Client: What part of the target does this minibinder cover?

Consultant: The target is a transcriptional repressor from Eubacteriales. Two helices of the 87-residue binder cover a surface that runs from an acidic helix face, across a hydrophobic patch, to a loop presenting methionine and valine.

Client: Here is the target sequence: MTSGSNYKTKQREIMLSYLESRPGVHITAADVYDHFRAQGVTIGQSTVYRQLEKFVDEGILNKYVLESGSSACFEYVGMSVHKKNETCFHCKCEKCGKLIHLKCEELEEIQKHLYSEHRFKLDPLRTVFYGMCDDCLESKA

And here is the starting binder: SKEERELERALKKLLKEMERLEKKALRKLPKRKRKEFKREFKRLRRRFKVLFRVYFKRFKRAGKSVKELYDDFVRNLKKAIKELMAQ

Backbone model:
Amino acid sequence: MTSGSNYKTKQREIMLSYLESRPGVHITAADVYDHFRAQGVTIGQSTVYRQLEKFVDEGILNKYVLESGSSACFEYVGMSVHKKNETCFHCKCEKCGKLIHLKCEELEEIQKHLYSEHRFKLDPLRTVFYGMCDDCLESKA
Amino acid sequence: SKEERELERALKKLLKEMERLEKKALRKLPKRKRKEFKREFKRLRRRFKVLFRVYFKRFKRAGKSVKELYDDFVRNLKKAIKELMAQ
């Protein structure tokens, strides 16, 4: 006998499978929402966010609150003792608000340089590069 | 159901092994490291409970054995404990 049958279990499984395929990578609620759309699955953006928060509560995801308020990203933890990926930098498009996740050696070297040569400990999660994403550049609006 | 009882038995066995390995690790740790280890292990245990239930359903759907699932989780648990002790 199934107790507490819930069609939301299917949505939860789809989301978890997506997260599992991207271990250690920062993702946003928008990234997850886009994944559901690409799969032809209808889901509300608020529903996506609430499920991500539930996974944070369960310890499945790390949550990072970026600069001042509205921007958060998430990271799948899985079965490892995963160090929080606090070295992820972000770009934010000033036109559409898209948040782009950066993970590259050049930015890690900048972090090391600031520490060793300028005695400054950079906080990558609070460092946001503002500019314009490719989609907005192509639109020339 | 029979599947739910099998899940709960396997999960109980996993949690018991987690407790055993936690105690073993605590005996090896310097006192200054034990508080942080307990905190991180509590997070690990919570996470493993959730993941074990998810993977159990996947394994049963795929016709895979519960023993294979259990062994995989214990292997990952040992790796995780080693990492926690190294912090």

How should I read the outcomes?

Consultant: All structures and binding changes come from a model's predictions, not from measurements. Each design is compared with the parent, the best binder so far.

Client: What happens with V50N and R58Y?

Consultant: In the binder's second helix, Val50 rests against target Glu58 and Ile60, while Arg58 forms salt bridges with target Glu13 and Glu20. The modelled interaction gets much weaker, and no reliable pose emerges. Lost charge pairing may contribute, but this design cannot separate the swaps.

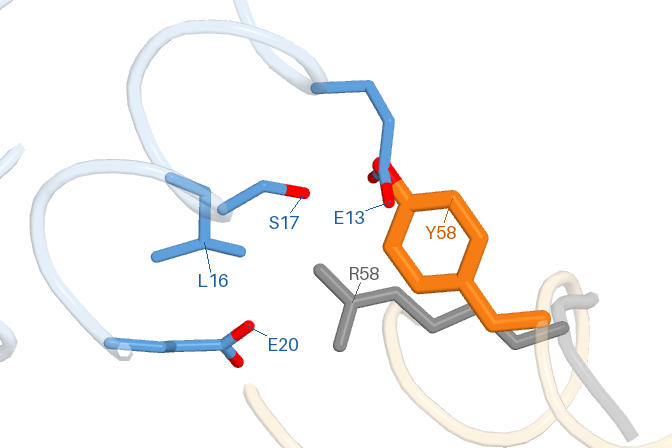
R58Y overlaid on the parent's pose, with the old side chain gray, the new one orange, and target Glu13, Leu16, Ser17 and Glu20 blue. Here and below, any dashes link polar atoms that lie close in one sampled model; a bond that most other predictions lack is treated as absent in the text.

Client: And K35A?

Consultant: Binder Lys35, in the same helix, has no lasting contact with the target. The modelled interaction is essentially unchanged. Alanine makes no steady contact either, so the position seems to lie outside the interface.

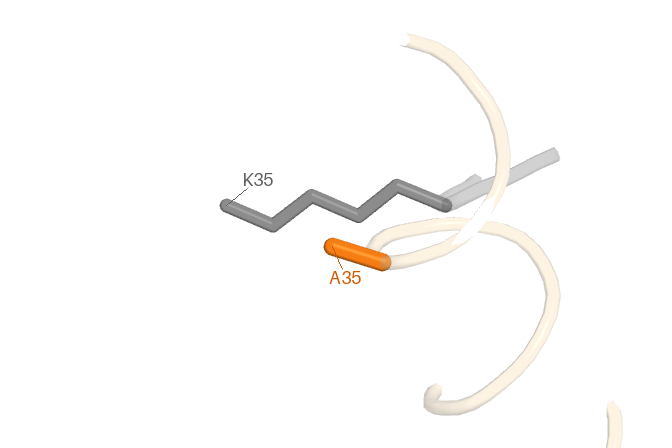
K35A, with no target residue near enough to draw.

Client: What about R46K?

Consultant: Binder Arg46, also in the second helix, leans on target Glu58. Predicted binding holds level, so the parent stays. Lysine keeps that contact and hydrogen-bonds to the backbone of target Asp57; either positive side chain apparently suits this acidic spot.

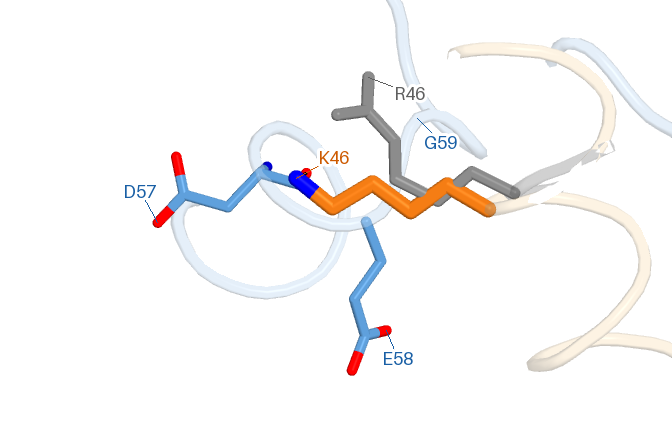
R46K beside target Asp57, Glu58 and Gly59.

Client: Suppose R43K accompanies R46K?

Consultant: Binder Arg43 only grazes target Asn62, and Arg46 meets target Glu58. Again the modelled interaction hardly moves. Lys43 finds no steady partner, Lys46 behaves as before, and binder Arg47 adds packing against target Gly78. Keeping both charges may explain the tolerance.

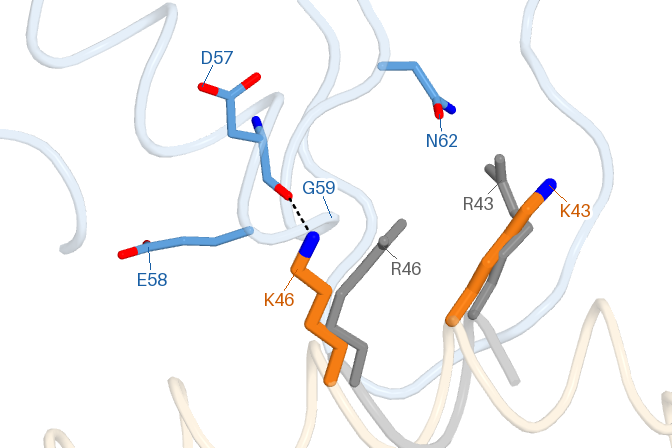
R43K and R46K with target Asp57, Glu58, Gly59 and Asn62.

Client: What does R58Y do alone?

Consultant: It removes the arginine pairing with target Glu13 and Glu20. The modelled interaction becomes far weaker, with no dependable placement of the binder. This swap alone is enough for a large loss, probably because neutral tyrosine cannot form those salt bridges.

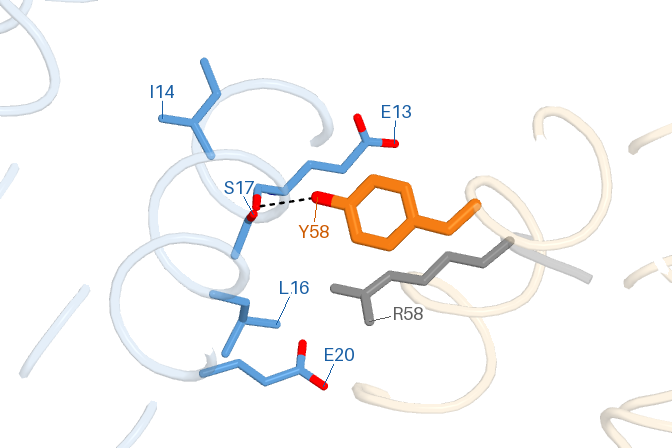
R58Y near target Glu13, Leu16, Ser17 and Glu20.

Client: And R58L?

Consultant: The same bridges to target Glu13 and Glu20 are at stake. A much weaker modelled interaction follows, and the pose is uncertain. Since the smaller leucine also fails, missing charge is a likelier cause than tyrosine's bulk.

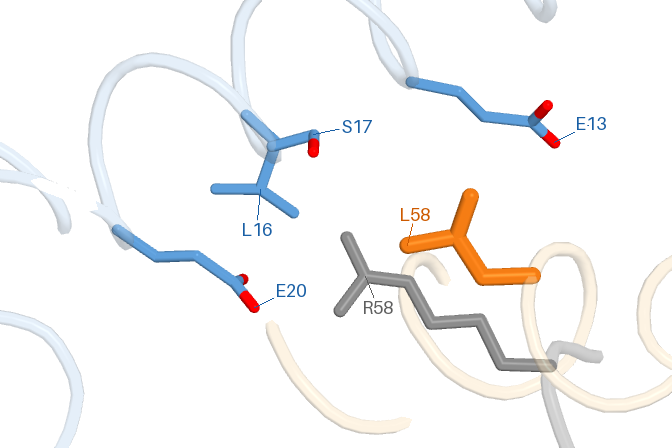
R58L near target Glu13, Leu16, Ser17 and Glu20.

Client: How about R46K with D72Y?

Consultant: Binder Arg46 touches target Glu58, while Asp72, in the third helix, has no steady partner. The modelled interaction gets stronger, and this becomes the parent. Lys46 again bonds to the backbone of target Asp57, and Tyr72 settles against target Met79. Because R46K alone is neutral, the gain probably comes from the aromatic ring covering methionine.

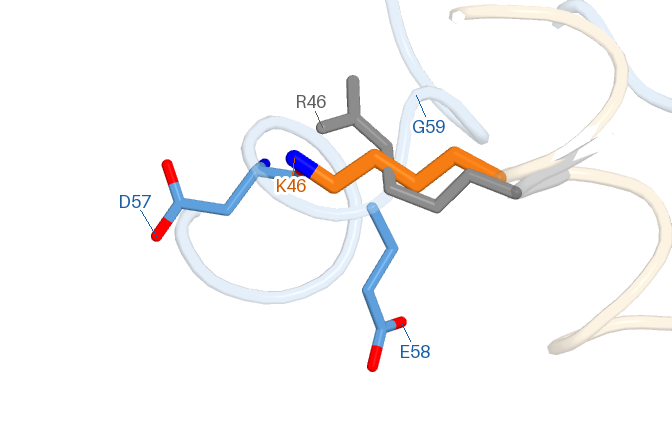
R46K beside target Asp57, Glu58 and Gly59.

Client: What does R58Y do in this parent?

Consultant: Binder Arg58 still bridges target Glu13 and Glu20. Without it, the modelled interaction weakens sharply. Tyr58 holds no steady contact, although binder Tyr55 now packs against target Glu20 and binder Lys57 against target Thr9. That packing apparently cannot replace charge pairing.

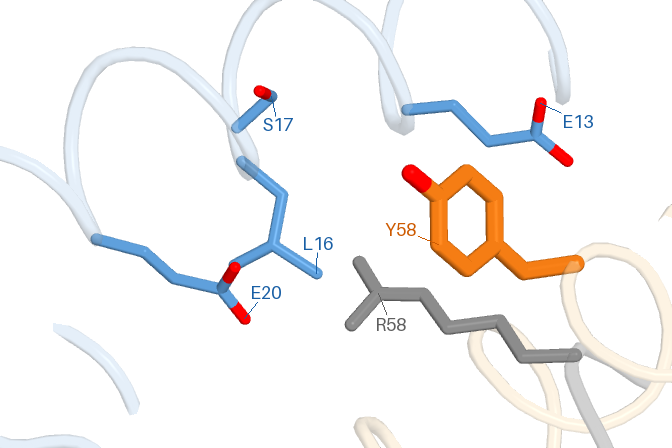
R58Y with target Glu13, Leu16, Ser17 and Glu20.

Client: And Y55H with F73L?

Consultant: Binder Tyr55 and Phe73 meet target Met79 from the second and third helices, and Tyr55 hydrogen-bonds to target Glu20. The pair makes the modelled interaction weaker. Both replacements still reach Met79, but the hydrogen bond disappears and binder Leu51 loses target Gly78. Smaller side chains may fit less snugly, though either swap could be responsible.

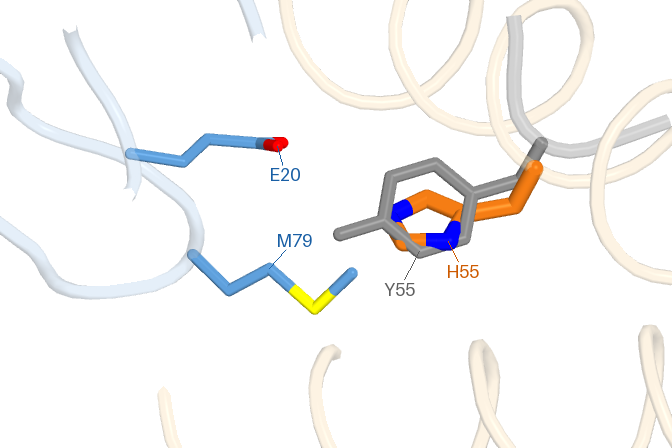
Y55H with target Glu20 and Met79.

Client: What about E40W with L51V?

Consultant: Along the second helix, binder Glu40 pairs with target Lys84, and Leu51 sits against target Ile60 and Gly78. The modelled interaction is much weaker, leaving no trustworthy pose. A lost salt bridge, added bulk or shorter hydrophobic reach could each contribute.

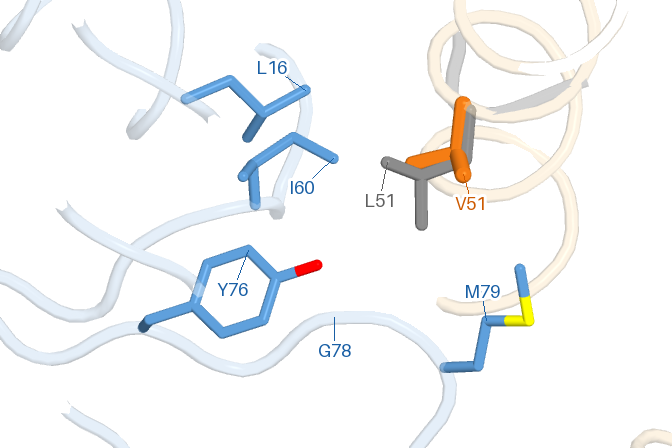
L51V overlaid on the parent's pose, near target Leu16, Ile60, Gly78 and Met79.

Client: And K57N?

Consultant: Binder Lys57, in the second helix, just brushes target Thr9. Predicted binding stays about the same. Asparagine has no lasting contact, suggesting that this edge contributes little.

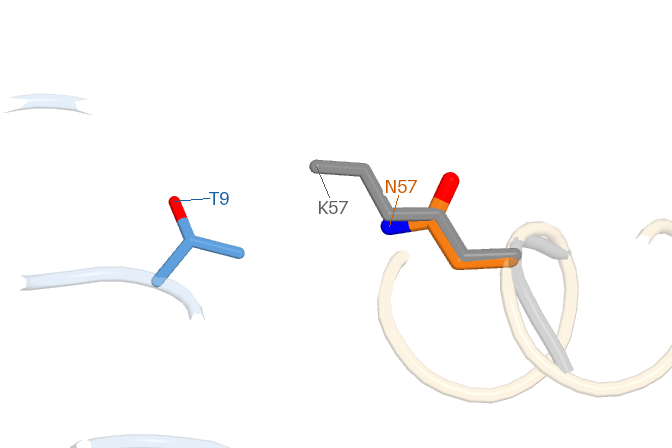
K57N near target Thr9.

Client: What follows from K46Y with R47N?

Consultant: Binder Lys46 contacts target Asp57 and Glu58. Its neighbour Arg47 lies over target Gly59, Ile60 and Val77, bonding to the backbone of Gly78 and Ser80. The modelled interaction gets far weaker. Tyr46 keeps only Glu58; Asn47 bonds to the Gly59 and Gly78 backbones but loses Ile60, Val77 and Ser80. Binder Leu51 gains target Leu16. Removing positive charge near acidic residues may matter, but neither swap is isolated.

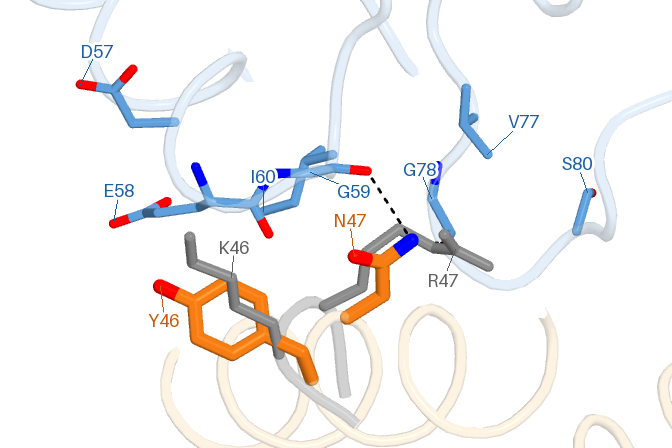
K46Y and R47N with target Asp57 through Ile60, Val77, Gly78 and Ser80.

Client: How does F48W fare?

Consultant: Binder Phe48, in the second helix, touches target Met79. The modelled interaction remains level. Tryptophan keeps the packing and adds a hydrogen bond to that methionine's backbone, so an extra contact need not improve the prediction.

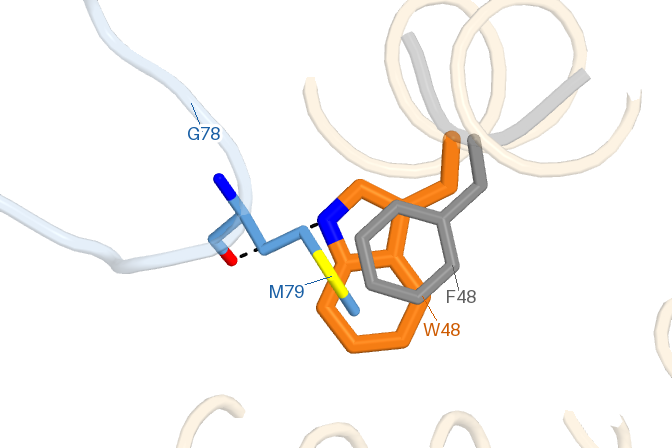
F48W beside target Gly78 and Met79.

Client: And V54I with E83L?

Consultant: Binder Val54, in the second helix, touches target Leu16; Glu83, in the third, touches target Val81. Together the swaps make the modelled interaction stronger, and both carry forward. Ile54 reaches target Arg12 as well as Leu16, while Leu83 keeps Val81. Fuller hydrophobic packing is plausible at either site, so neither gets sole credit.

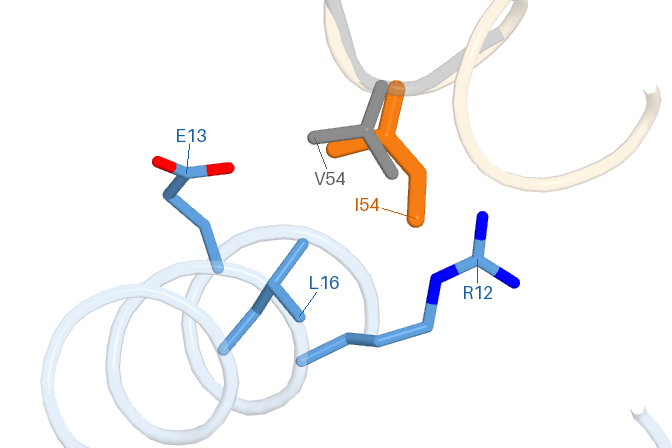
V54I with target Arg12, Glu13 and Leu16.

Client: What about R47S?

Consultant: Binder Arg47 still spans target Gly59, Ile60 and Val77 and bonds to the Gly78 and Ser80 backbones. The modelled interaction grows stronger, giving a new parent. Ser47 retains Gly59, Ile60 and the Gly78 bond, and its backbone bonds to that of target Glu58. Binder Arg43 now reaches target Gly59 and Val77, suggesting that serine makes room for it.

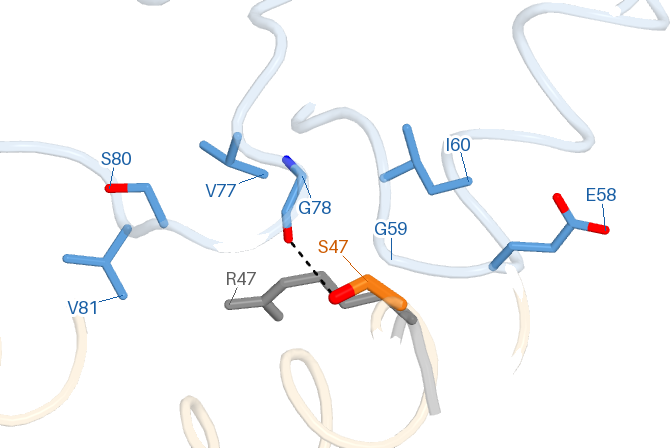
R47S amid target Glu58, Gly59, Ile60, Val77, Gly78 and Ser80.

Client: And E36I with L44I?

Consultant: In the second helix, binder Glu36 forms a salt bridge with target Lys84, and Leu44 meets target Met79 and Val81. There is no appreciable change in the modelled interaction, so the parent stays. Ile36 loses the bridge, Ile44 keeps only Val81, and binder Glu40 gains Val81. The contacts do not clearly explain why these losses are tolerated.

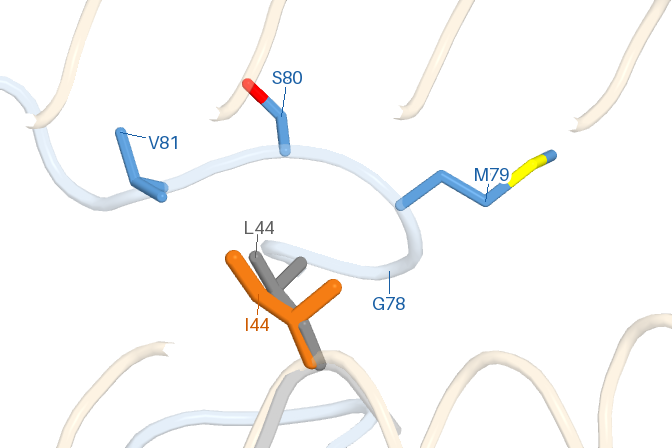
L44I beside target Gly78 through Val81.

Client: What happens with S47D and L83K?

Consultant: Binder Ser47 nestles against target Glu58, Gly59, Ile60 and Gly78, while Leu83 touches target Val81 and Lys83. The modelled interaction turns much weaker, with no credible pose. Aspartate could repel target Glu58, and the new lysine could repel target Lys83; their effects cannot be separated.

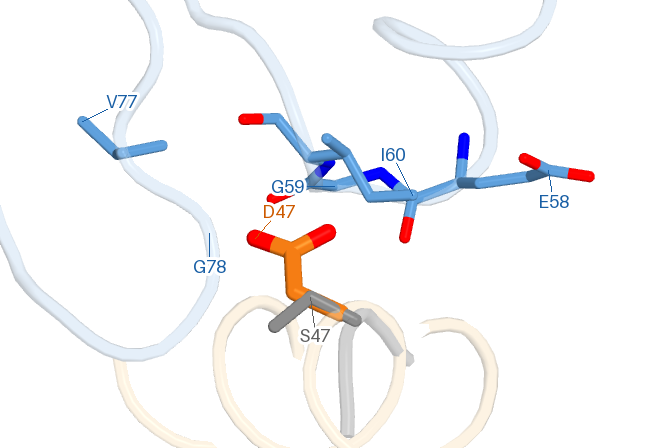
S47D overlaid on the parent's pose, near target Glu58, Gly59, Ile60, Val77 and Gly78.

Client: Which design comes out best overall?

Consultant: The one carrying R46K, R47S, V54I, D72Y and E83L. Its modelled interaction is much stronger than the starting binder's, and its interface is confidently predicted.

Its sequence is: SKEERELERALKKLLKEMERLEKKALRKLPKRKRKEFKREFKRLRKSFKVLFRIYFKRFKRAGKSVKELYDYFVRNLKKAIKLLMAQ

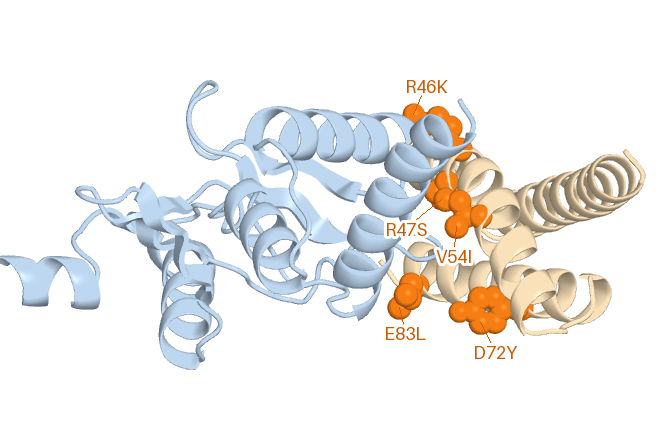
The final complex, with the target pale blue, the binder pale orange and the changed side chains as orange spheres.

Client: So what does this target want from a binder?

Consultant: The predictions favor arginine at binder position 58, facing target Glu13 and Glu20, with Tyr55 also bonding to Glu20. Hydrophobic side chains at binder positions 50, 51 and 54 cover target Leu16 and Ile60. Aromatic rings at 48, 55, 72 and 73 surround target Met79, while leucines at 44, 83 and 84 meet target Val81. Against the target's exposed backbone, the preference is a small serine at 47, with positive residues at 43 and 46.

They argue most clearly against tyrosine or leucine at binder position 58. On evidence from paired swaps only, they also counsel against aspartate or asparagine at 47, tyrosine at 46, lysine at 83, tryptophan at 40, and smaller side chains at 51, 55 and 73.